# Reshaping a nanobody against a PTS transporter subunit

An aspartate sits on a short helical turn of the PTS transporter subunit EIIB from Agathobaculum, where two loops of a designed nanobody meet it. The structures and binding outcomes that follow are all computed predictions, and none comes from an experiment.

Target sequence: MQLSEAGVAGCAAAMLAAVGGRDNVLSIGSCMTRLRLCLRDSAAVDEAGLRAAGAAGVLRRADGEVHVVIGAGVHRLAREMEKLVQ

Starting nanobody: EVQLLESGGGEVQPGGSLRLSCAASGFTFFLFSMSWYRQAPGKQREWVSTIYPLGKAYYAESVKGRFTISRDNAKNTLYLQMSSLRAEDTAVYYCAKPLGGLGSRDEEPELYWGQGTLVTVKP

Predicted complex (target, then binder):
């Protein structure tokens, strides 16, 4: 994902809304091409909303983490999301 | 400053309908879940319904099928459409917003509350 700083900030807000809001996010991480999210309620995830925000896919892990496939730029996206939850 | 202003309460006959509104300001509304709670005379405040930013909603068993929570993110407004009202629905209804995002799954979130709006269902 290649985005300007302004476009990444809008994408970050859309991602947060799609995963149940900032109050639903317990932790935000990134690895390689994926966001790694711990959520209070993982059933709140709106997968169509994530795809509309630019996600290529959503993976629900056995350990309860939700991974959102982003691609390049995922670390920058994660930082912008962290700003919105602080 | 976070502000939550409820309106739309009033007196209604059993079986009637009311629509409550909550005007929100002082925070980025579309980034938060929003909830309704109610408190009947002599009882503790109880959860009624919660709606996530993109519209997924949950309801207390006592109101399922009769109440519908909704939100208008462009107008920063939360709604509760109440129908088939019963005497036990008489209560002060409160709009609620959680404080913040990051915390453990096991913690109860602190909530901001509005001033409430009274719903009275006549006998």
């Amino acid at each position: 994902m290649q985005l300007s700083e302004a476009g990444v900030a809008g994408c970050a807000a859309a991602m947060l809304a799609a995963v149940g809001g900032r109050d639903n996010v317990l932790s935000i991480g990134s690895c390689m091409t994926r966001l790694r999210l711990c959520l209070r309620d993982s059933a709140a995830v709106d997968e169509a909303g994530l795809r509309a925000a630019g996600a290529a896919g959503v993976l629900r892990r056995a350990d309860g983490e939700v991974h959102v496939v982003i691609g390049a730029g995922v670390h920058r996206l994660a930082r912008e999301m962290e700003k919105l939850v602080q | 400053e976070v502000q939550l202003l409820e309106s739309g309460g009033g007196e209604v006959q059993p079986g009637g309908s009311l629509r409550l509104s909550c005007a929100a300001s002082g925070f980025t509304f579309f980034l938060f879940s929003m909830s309704w709670y109610r408190q009947a005379p002599g009882k503790q405040r109880e959860w009624v319904s919660t709606i996530y930013p993109l519209g997924k909603a949950y309801y207390a068993e006592s109101v399922k099928g009769r109440f519908t929570i909704s939100r208008d993110n462009a107008k920063n407004t939360l709604y509760l459409q109440m129908s088939s009202l019963r005497a036990e629905d008489t209560a002060v209804y409160y709009c609620a917003k959680p404080l913040g995002g990051l915390g453990s799954r096991d913690e109860e979130p602190e909530l901001y509350w509005g001033q409430g709006t009274l719903v009275t269902v006549k006998p």

Numbering runs sequentially along each chain, with no antibody scheme. That aspartate is the target's Asp23, touched by Phe32 and Ser33 of the binder's CDR1 loop and Pro98 of CDR3. CDR2 covers target Ala17, Gly20 and Gly21 and reaches Asp41, while CDR3 extends toward Leu26 and Arg40. Each trial swaps binder residues in the working design, the best so far, and is judged against it.

1. Ser104→Arg seems to help predicted binding. This CDR3 serine hydrogen-bonds through its backbone to target Arg40, which the arginine only grazes, and binder Lys56 and Arg105 each lose a hydrogen bond. The contacts do not explain the gain, but Arg104 joins the working design.

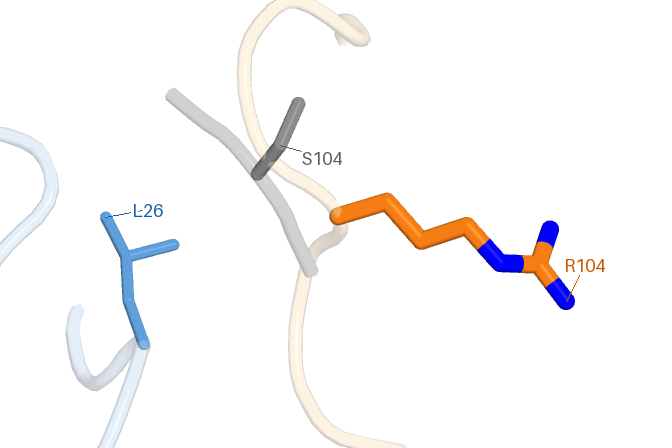
Ser104→Arg near target Leu26, with the old side chain gray, the new one orange and the target blue. Here and below, any dashes link polar atoms that lie close in one sampled model; some don't hold up in repeat predictions, and the text doesn't count them.

2. Under Pro53→Tyr + Leu54→Val + Tyr58→Glu, predicted affinity falls sharply. Pro53 and Leu54 normally lie against the target's alanines and glycines, and Tyr58 hydrogen-bonds to target Asp41. The variant cannot be placed reliably. Crowding at 53 or repulsion between Glu58 and Asp41 could contribute.

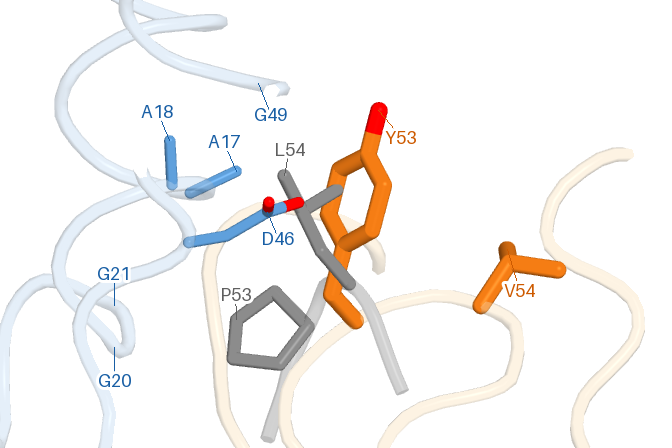
Pro53→Tyr + Leu54→Val beside target Ala17, Ala18, Gly20, Gly21 and Asp46.

3. With Asp106→Pro in place, the binder is predicted to bind less well. Neither residue keeps a lasting target contact, but neighboring Glu107 loses its backbone hydrogen bond to target Arg40. Proline's rigid ring may distort CDR3.

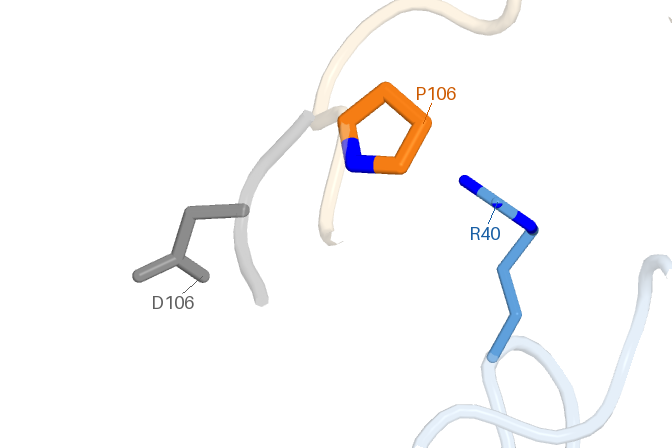
Asp106→Pro near target Arg40, with the old binder overlaid on the new pose.

4. When Leu31→His + Phe32→Glu + Arg105→Met is introduced, the modelled complex is much weaker, with no dependable arrangement. Beforehand, Leu31 rests on target Ala13, Phe32 covers Arg22 and Asp23, and Arg105 brushes Leu26 and Cys38. An acid beside Asp23 looks unfavorable, though no swap is tested alone.

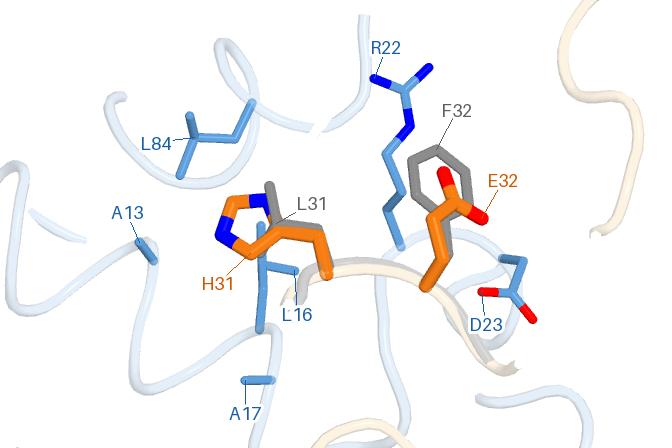
Leu31→His + Phe32→Glu overlaid on the earlier pose, near target Ala13, Arg22 and Asp23.

5. Tyr52→Trp + Leu54→Phe + Gly103→Pro seems to hurt predicted binding badly, leaving no trustworthy fit. Tryptophan lacks the hydroxyl that Tyr52 can offer target Asp41, phenylalanine adds bulk over Ala17 and Ala18, and proline stiffens a loop skimming Val25 and Leu26. Any of these could matter.

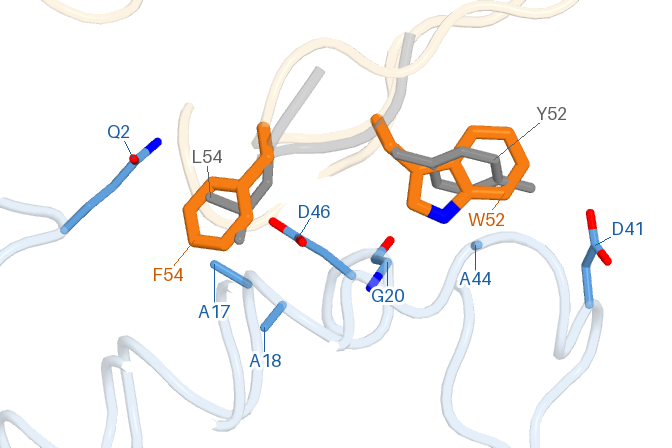
Tyr52→Trp + Leu54→Phe beside target Ala17, Ala18, Gly20, Asp41 and Ala44.

6. Under Arg104→Leu, computed affinity moves downward. Leucine grazes target Arg40, as arginine does, and also Leu26, while binder Lys56 regains a hydrogen bond. Nothing in these contacts accounts for the loss.

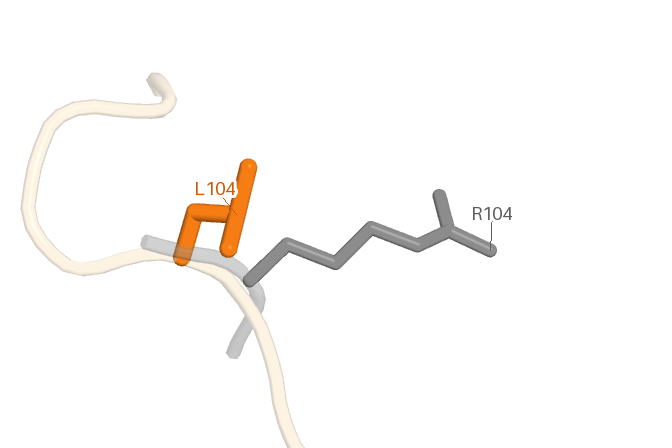
Arg104→Leu, with no target residue close enough to draw.

7. With Pro98→Arg in place, the binder is expected to bind better. Proline only rests against target Asp23, whereas arginine keeps that contact and adds a salt bridge, the likely source of the gain. Binder Gly101 and Leu102 also gain backbone hydrogen bonds to target Arg40 and Val25, although Tyr58 loses its bond to Asp41. Arg98 is carried forward.

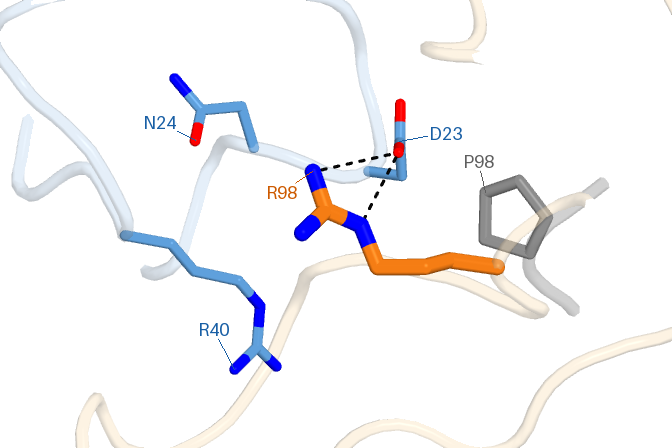
Pro98→Arg beside target Asp23, Asn24 and Arg40.

8. When Leu31→Ser + Tyr52→Thr + Gly103→Met is introduced, the predicted complex is far weaker and its geometry uncertain. Leu31 had covered target Ala13 and Arg22, Tyr52 had reached Gly20, Ala44 and Asp41, and Gly103 had brushed Leu26. Shorter side chains at 31 and 52 may leave gaps, and methionine may restrict CDR3.

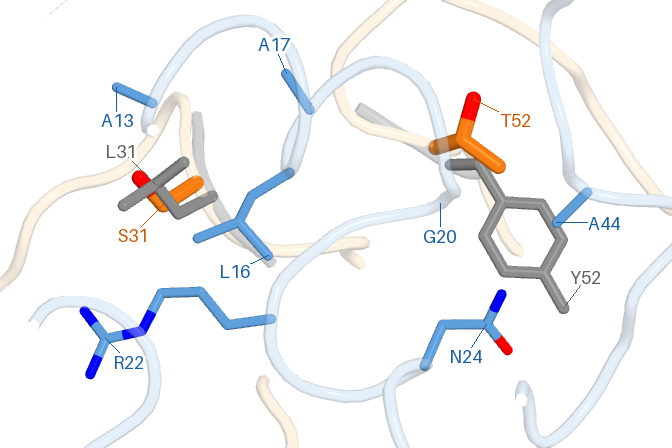
Leu31→Ser + Tyr52→Thr near target Ala13, Gly20, Arg22 and Ala44.

9. Arg104→Tyr seems to hurt modelled binding. Where arginine skims target Leu26 and Arg40, tyrosine makes a backbone hydrogen bond to Arg40. However, binder Gly101, Arg105 and Glu107 each lose a bond to target Leu39 or Arg40, which may outweigh it.

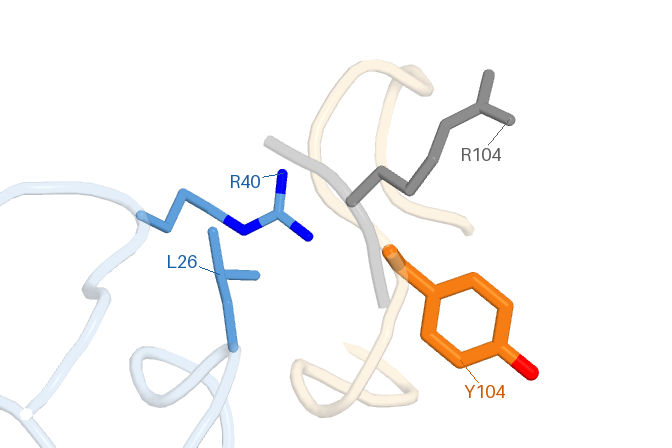
Arg104→Tyr beside target Leu26 and Arg40.

10. Under Arg104→Ser, predicted affinity drops. Restoring the original serine removes only faint contacts with target Leu26 and Arg40. This agrees with the first trial, though arginine's advantage remains unexplained.

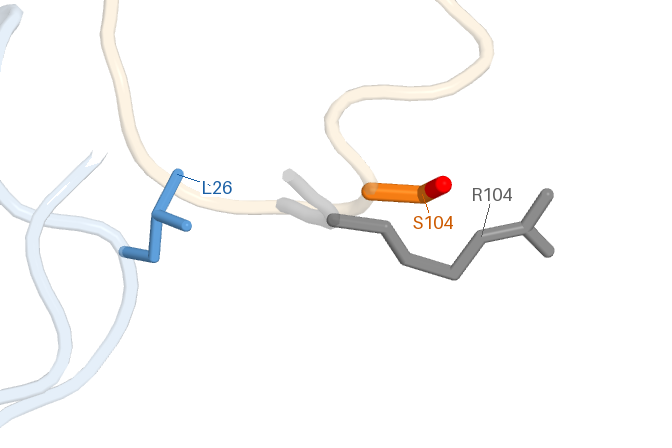
Arg104→Ser near target Leu26.

11. With Pro53→Tyr alone, the binder is predicted to bind far worse and finds no convincing position. Proline fits against target Ala17, Gly20 and Gly21. Glycines let a partner come right up to the backbone, so there is probably no room for a large aromatic ring.

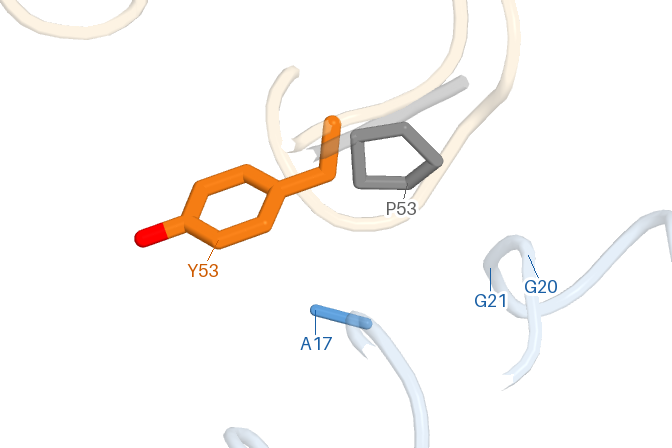
Pro53→Tyr against target Ala17, Gly20 and Gly21.

12. When Arg98→Pro + Arg104→Ser + Glu107→Asp is introduced, the computed complex is much weaker and cannot be placed with confidence. Both earlier gains are undone, including the arginine that pairs with target Asp23. Shortening Glu107, whose backbone bonds to target Arg40, may add to the damage.

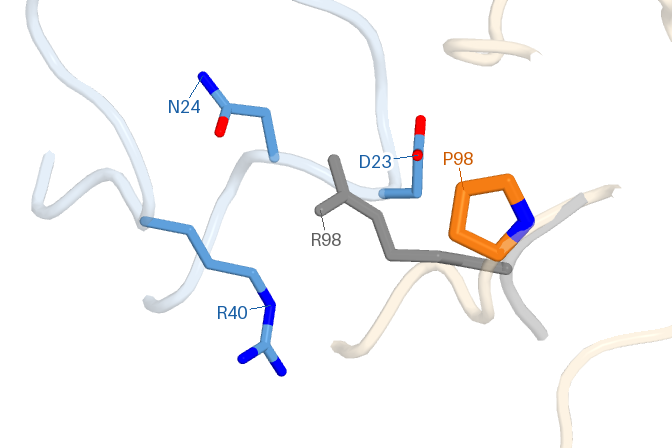
Arg98→Pro overlaid on the earlier pose, near target Asp23, Asn24 and Arg40.

13. Tyr52→Arg + Leu54→Trp + Pro109→Glu seems to hurt predicted binding severely, and no reliable complex emerges. It replaces the tyrosine bonded to target Asp41, enlarges the residue over Ala17 and Ala18, and changes a proline that skims Arg40. Disrupted CDR2 packing is a plausible cause, but the effects cannot be separated.

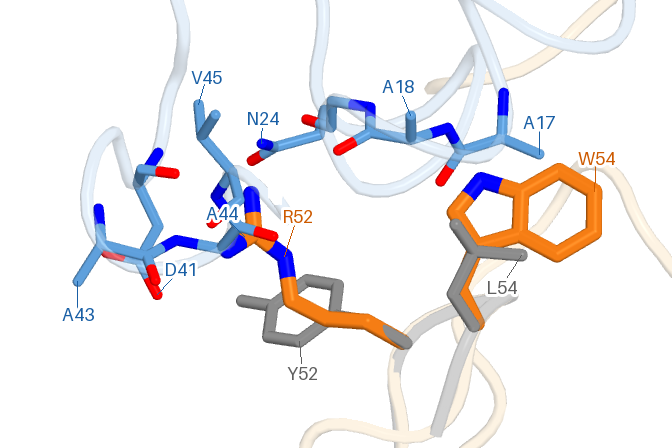
Tyr52→Arg + Leu54→Trp overlaid on the earlier pose, near target Ala17, Ala18, Asp41 and Ala44.

14. Under Ser33→Tyr, modelled affinity plunges. Serine hydrogen-bonds to target Asp23 through both backbone and side chain, while tyrosine merely leans on it. CDR3 also loses bonds to target Val25 and Arg40. Tyrosine's hydroxyl probably sits too far out to stand in for serine's.

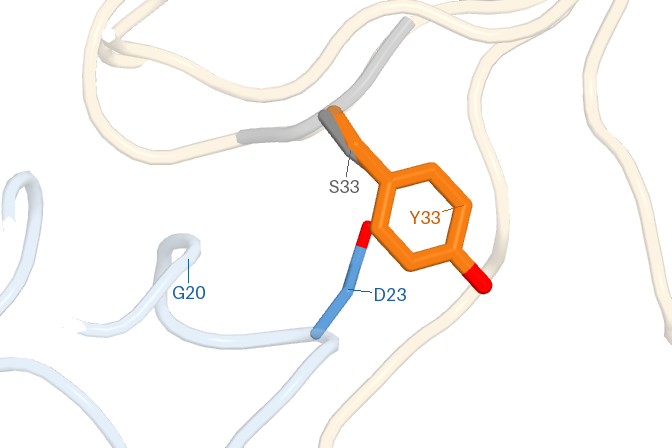
Ser33→Tyr beside target Gly20 and Asp23.

15. With Leu54→Phe in place, the binder is expected to bind much worse. Phenylalanine keeps leucine's contacts with target Ala17, Ala18 and Asp46 and adds Gly49, while binder Leu31 loses its packing against Arg22. The ring may nudge the binder out of place, though the contacts hardly explain so large a loss.

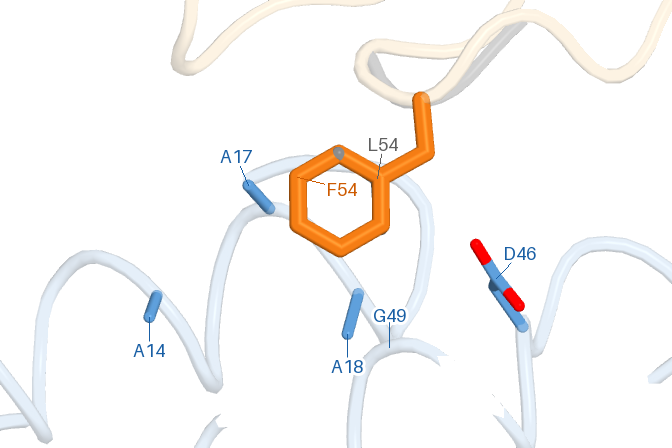
Leu54→Phe among target Ala17, Ala18, Asp46 and Gly49.

16. When Arg98→Val is introduced, the predicted complex is far weaker. Valine still touches target Asp23 but cannot form a salt bridge, and the backbone bonds from binder Gly101 and Leu102 that arrived with arginine disappear. As with proline, nonpolar contact appears to be a poor substitute for a long, positive side chain.

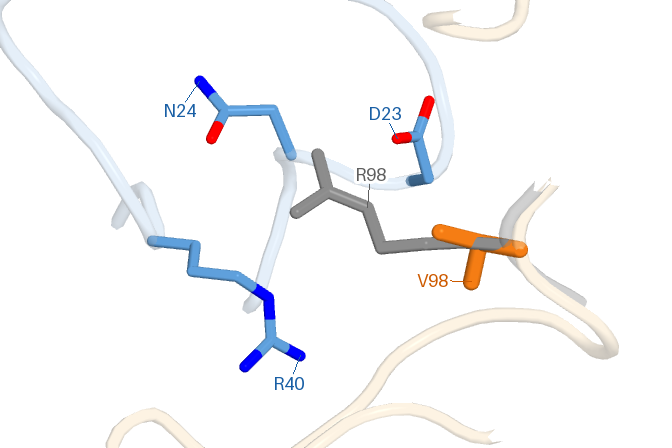
Arg98→Val beside target Asp23, Asn24 and Arg40.

17. Tyr58→Lys + Leu102→Tyr + Arg105→Met seems to help predicted binding. Tyr58 by now only brushes target Ala43, whereas lysine forms a salt bridge with Asp41. Leu102 touches target Val85 and bonds to the Val25 backbone; tyrosine instead spreads over Val25 through Ile28, Val85 and Gln86, and bonds to the Ile28 backbone. Met105 gives up arginine's bond to target Leu39 but keeps Leu26 and adds Cys38, both suitable neighbors for a nonpolar chain. All three swaps are kept, with their individual shares unknown.

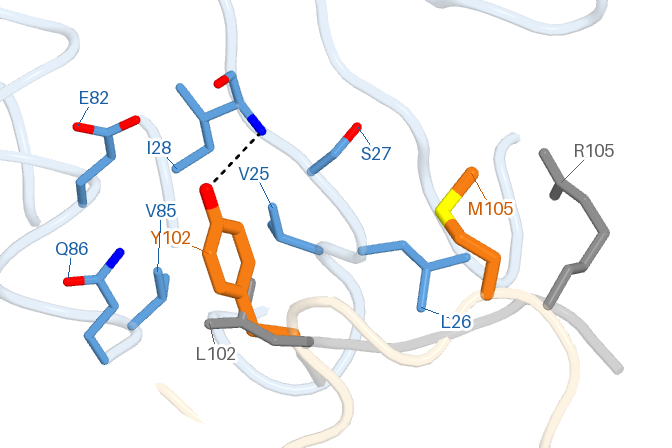
Leu102→Tyr + Arg105→Met near target Val25, Leu26, Ser27, Ile28 and Val85.

18. Under Leu31→Trp, computed affinity falls steeply. The backbone hydrogen bond to target Arg22 survives, but the side chain trades Ala13 and Arg22 for Leu84. Tryptophan is probably too big for leucine's niche, and a new bond from binder Tyr102 to target Glu82 does not compensate.

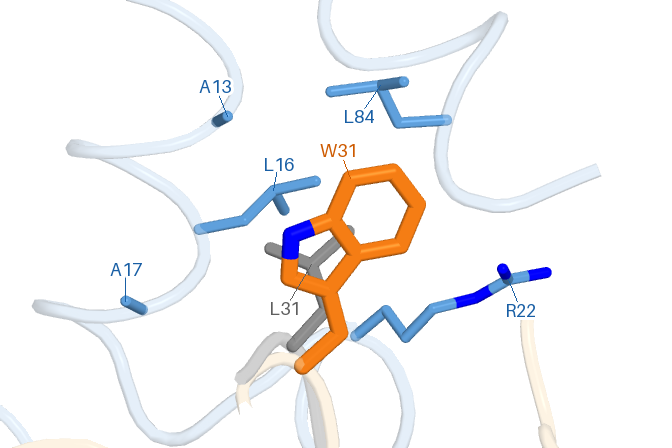
Leu31→Trp near target Ala13, Arg22 and Leu84.

The best design overall comes from trial 17. It carries Tyr58→Lys + Pro98→Arg + Leu102→Tyr + Ser104→Arg + Arg105→Met, has a confidently modelled interface, and is predicted to bind far better than the start.

Final nanobody: EVQLLESGGGEVQPGGSLRLSCAASGFTFFLFSMSWYRQAPGKQREWVSTIYPLGKAKYAESVKGRFTISRDNAKNTLYLQMSSLRAEDTAVYYCAKRLGGYGRMDEEPELYWGQGTLVTVKP

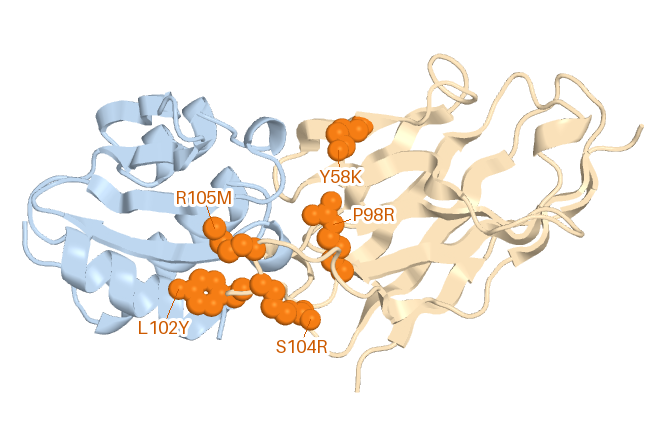
The final complex, with the target pale blue, the binder pale orange and the side chains that differ from the start as orange spheres.

On this target, the predictions favor a binder that partners the exposed aspartates. Target Asp23 is best met by a small hydrogen-bonding serine at binder position 33 and a positive arginine at 98, while target Asp41 takes a hydrogen bond from Tyr52 and a salt bridge from Lys58. Around them, the binder's Leu31, Pro53 and Leu54 supply modest nonpolar side chains for a surface rich in alanine and glycine, and Phe32 covers target Arg22 and Asp23.

In CDR3, the predictions favor aromatic Tyr102 and nonpolar Met105 around target Leu26, though their benefit is seen only together with Lys58. Arginine at 104 outperforms serine, leucine and tyrosine for no clear structural reason. The things to avoid are large aromatic rings at 31, 33, 53 or 54, a short nonpolar residue at 98, and proline at 106.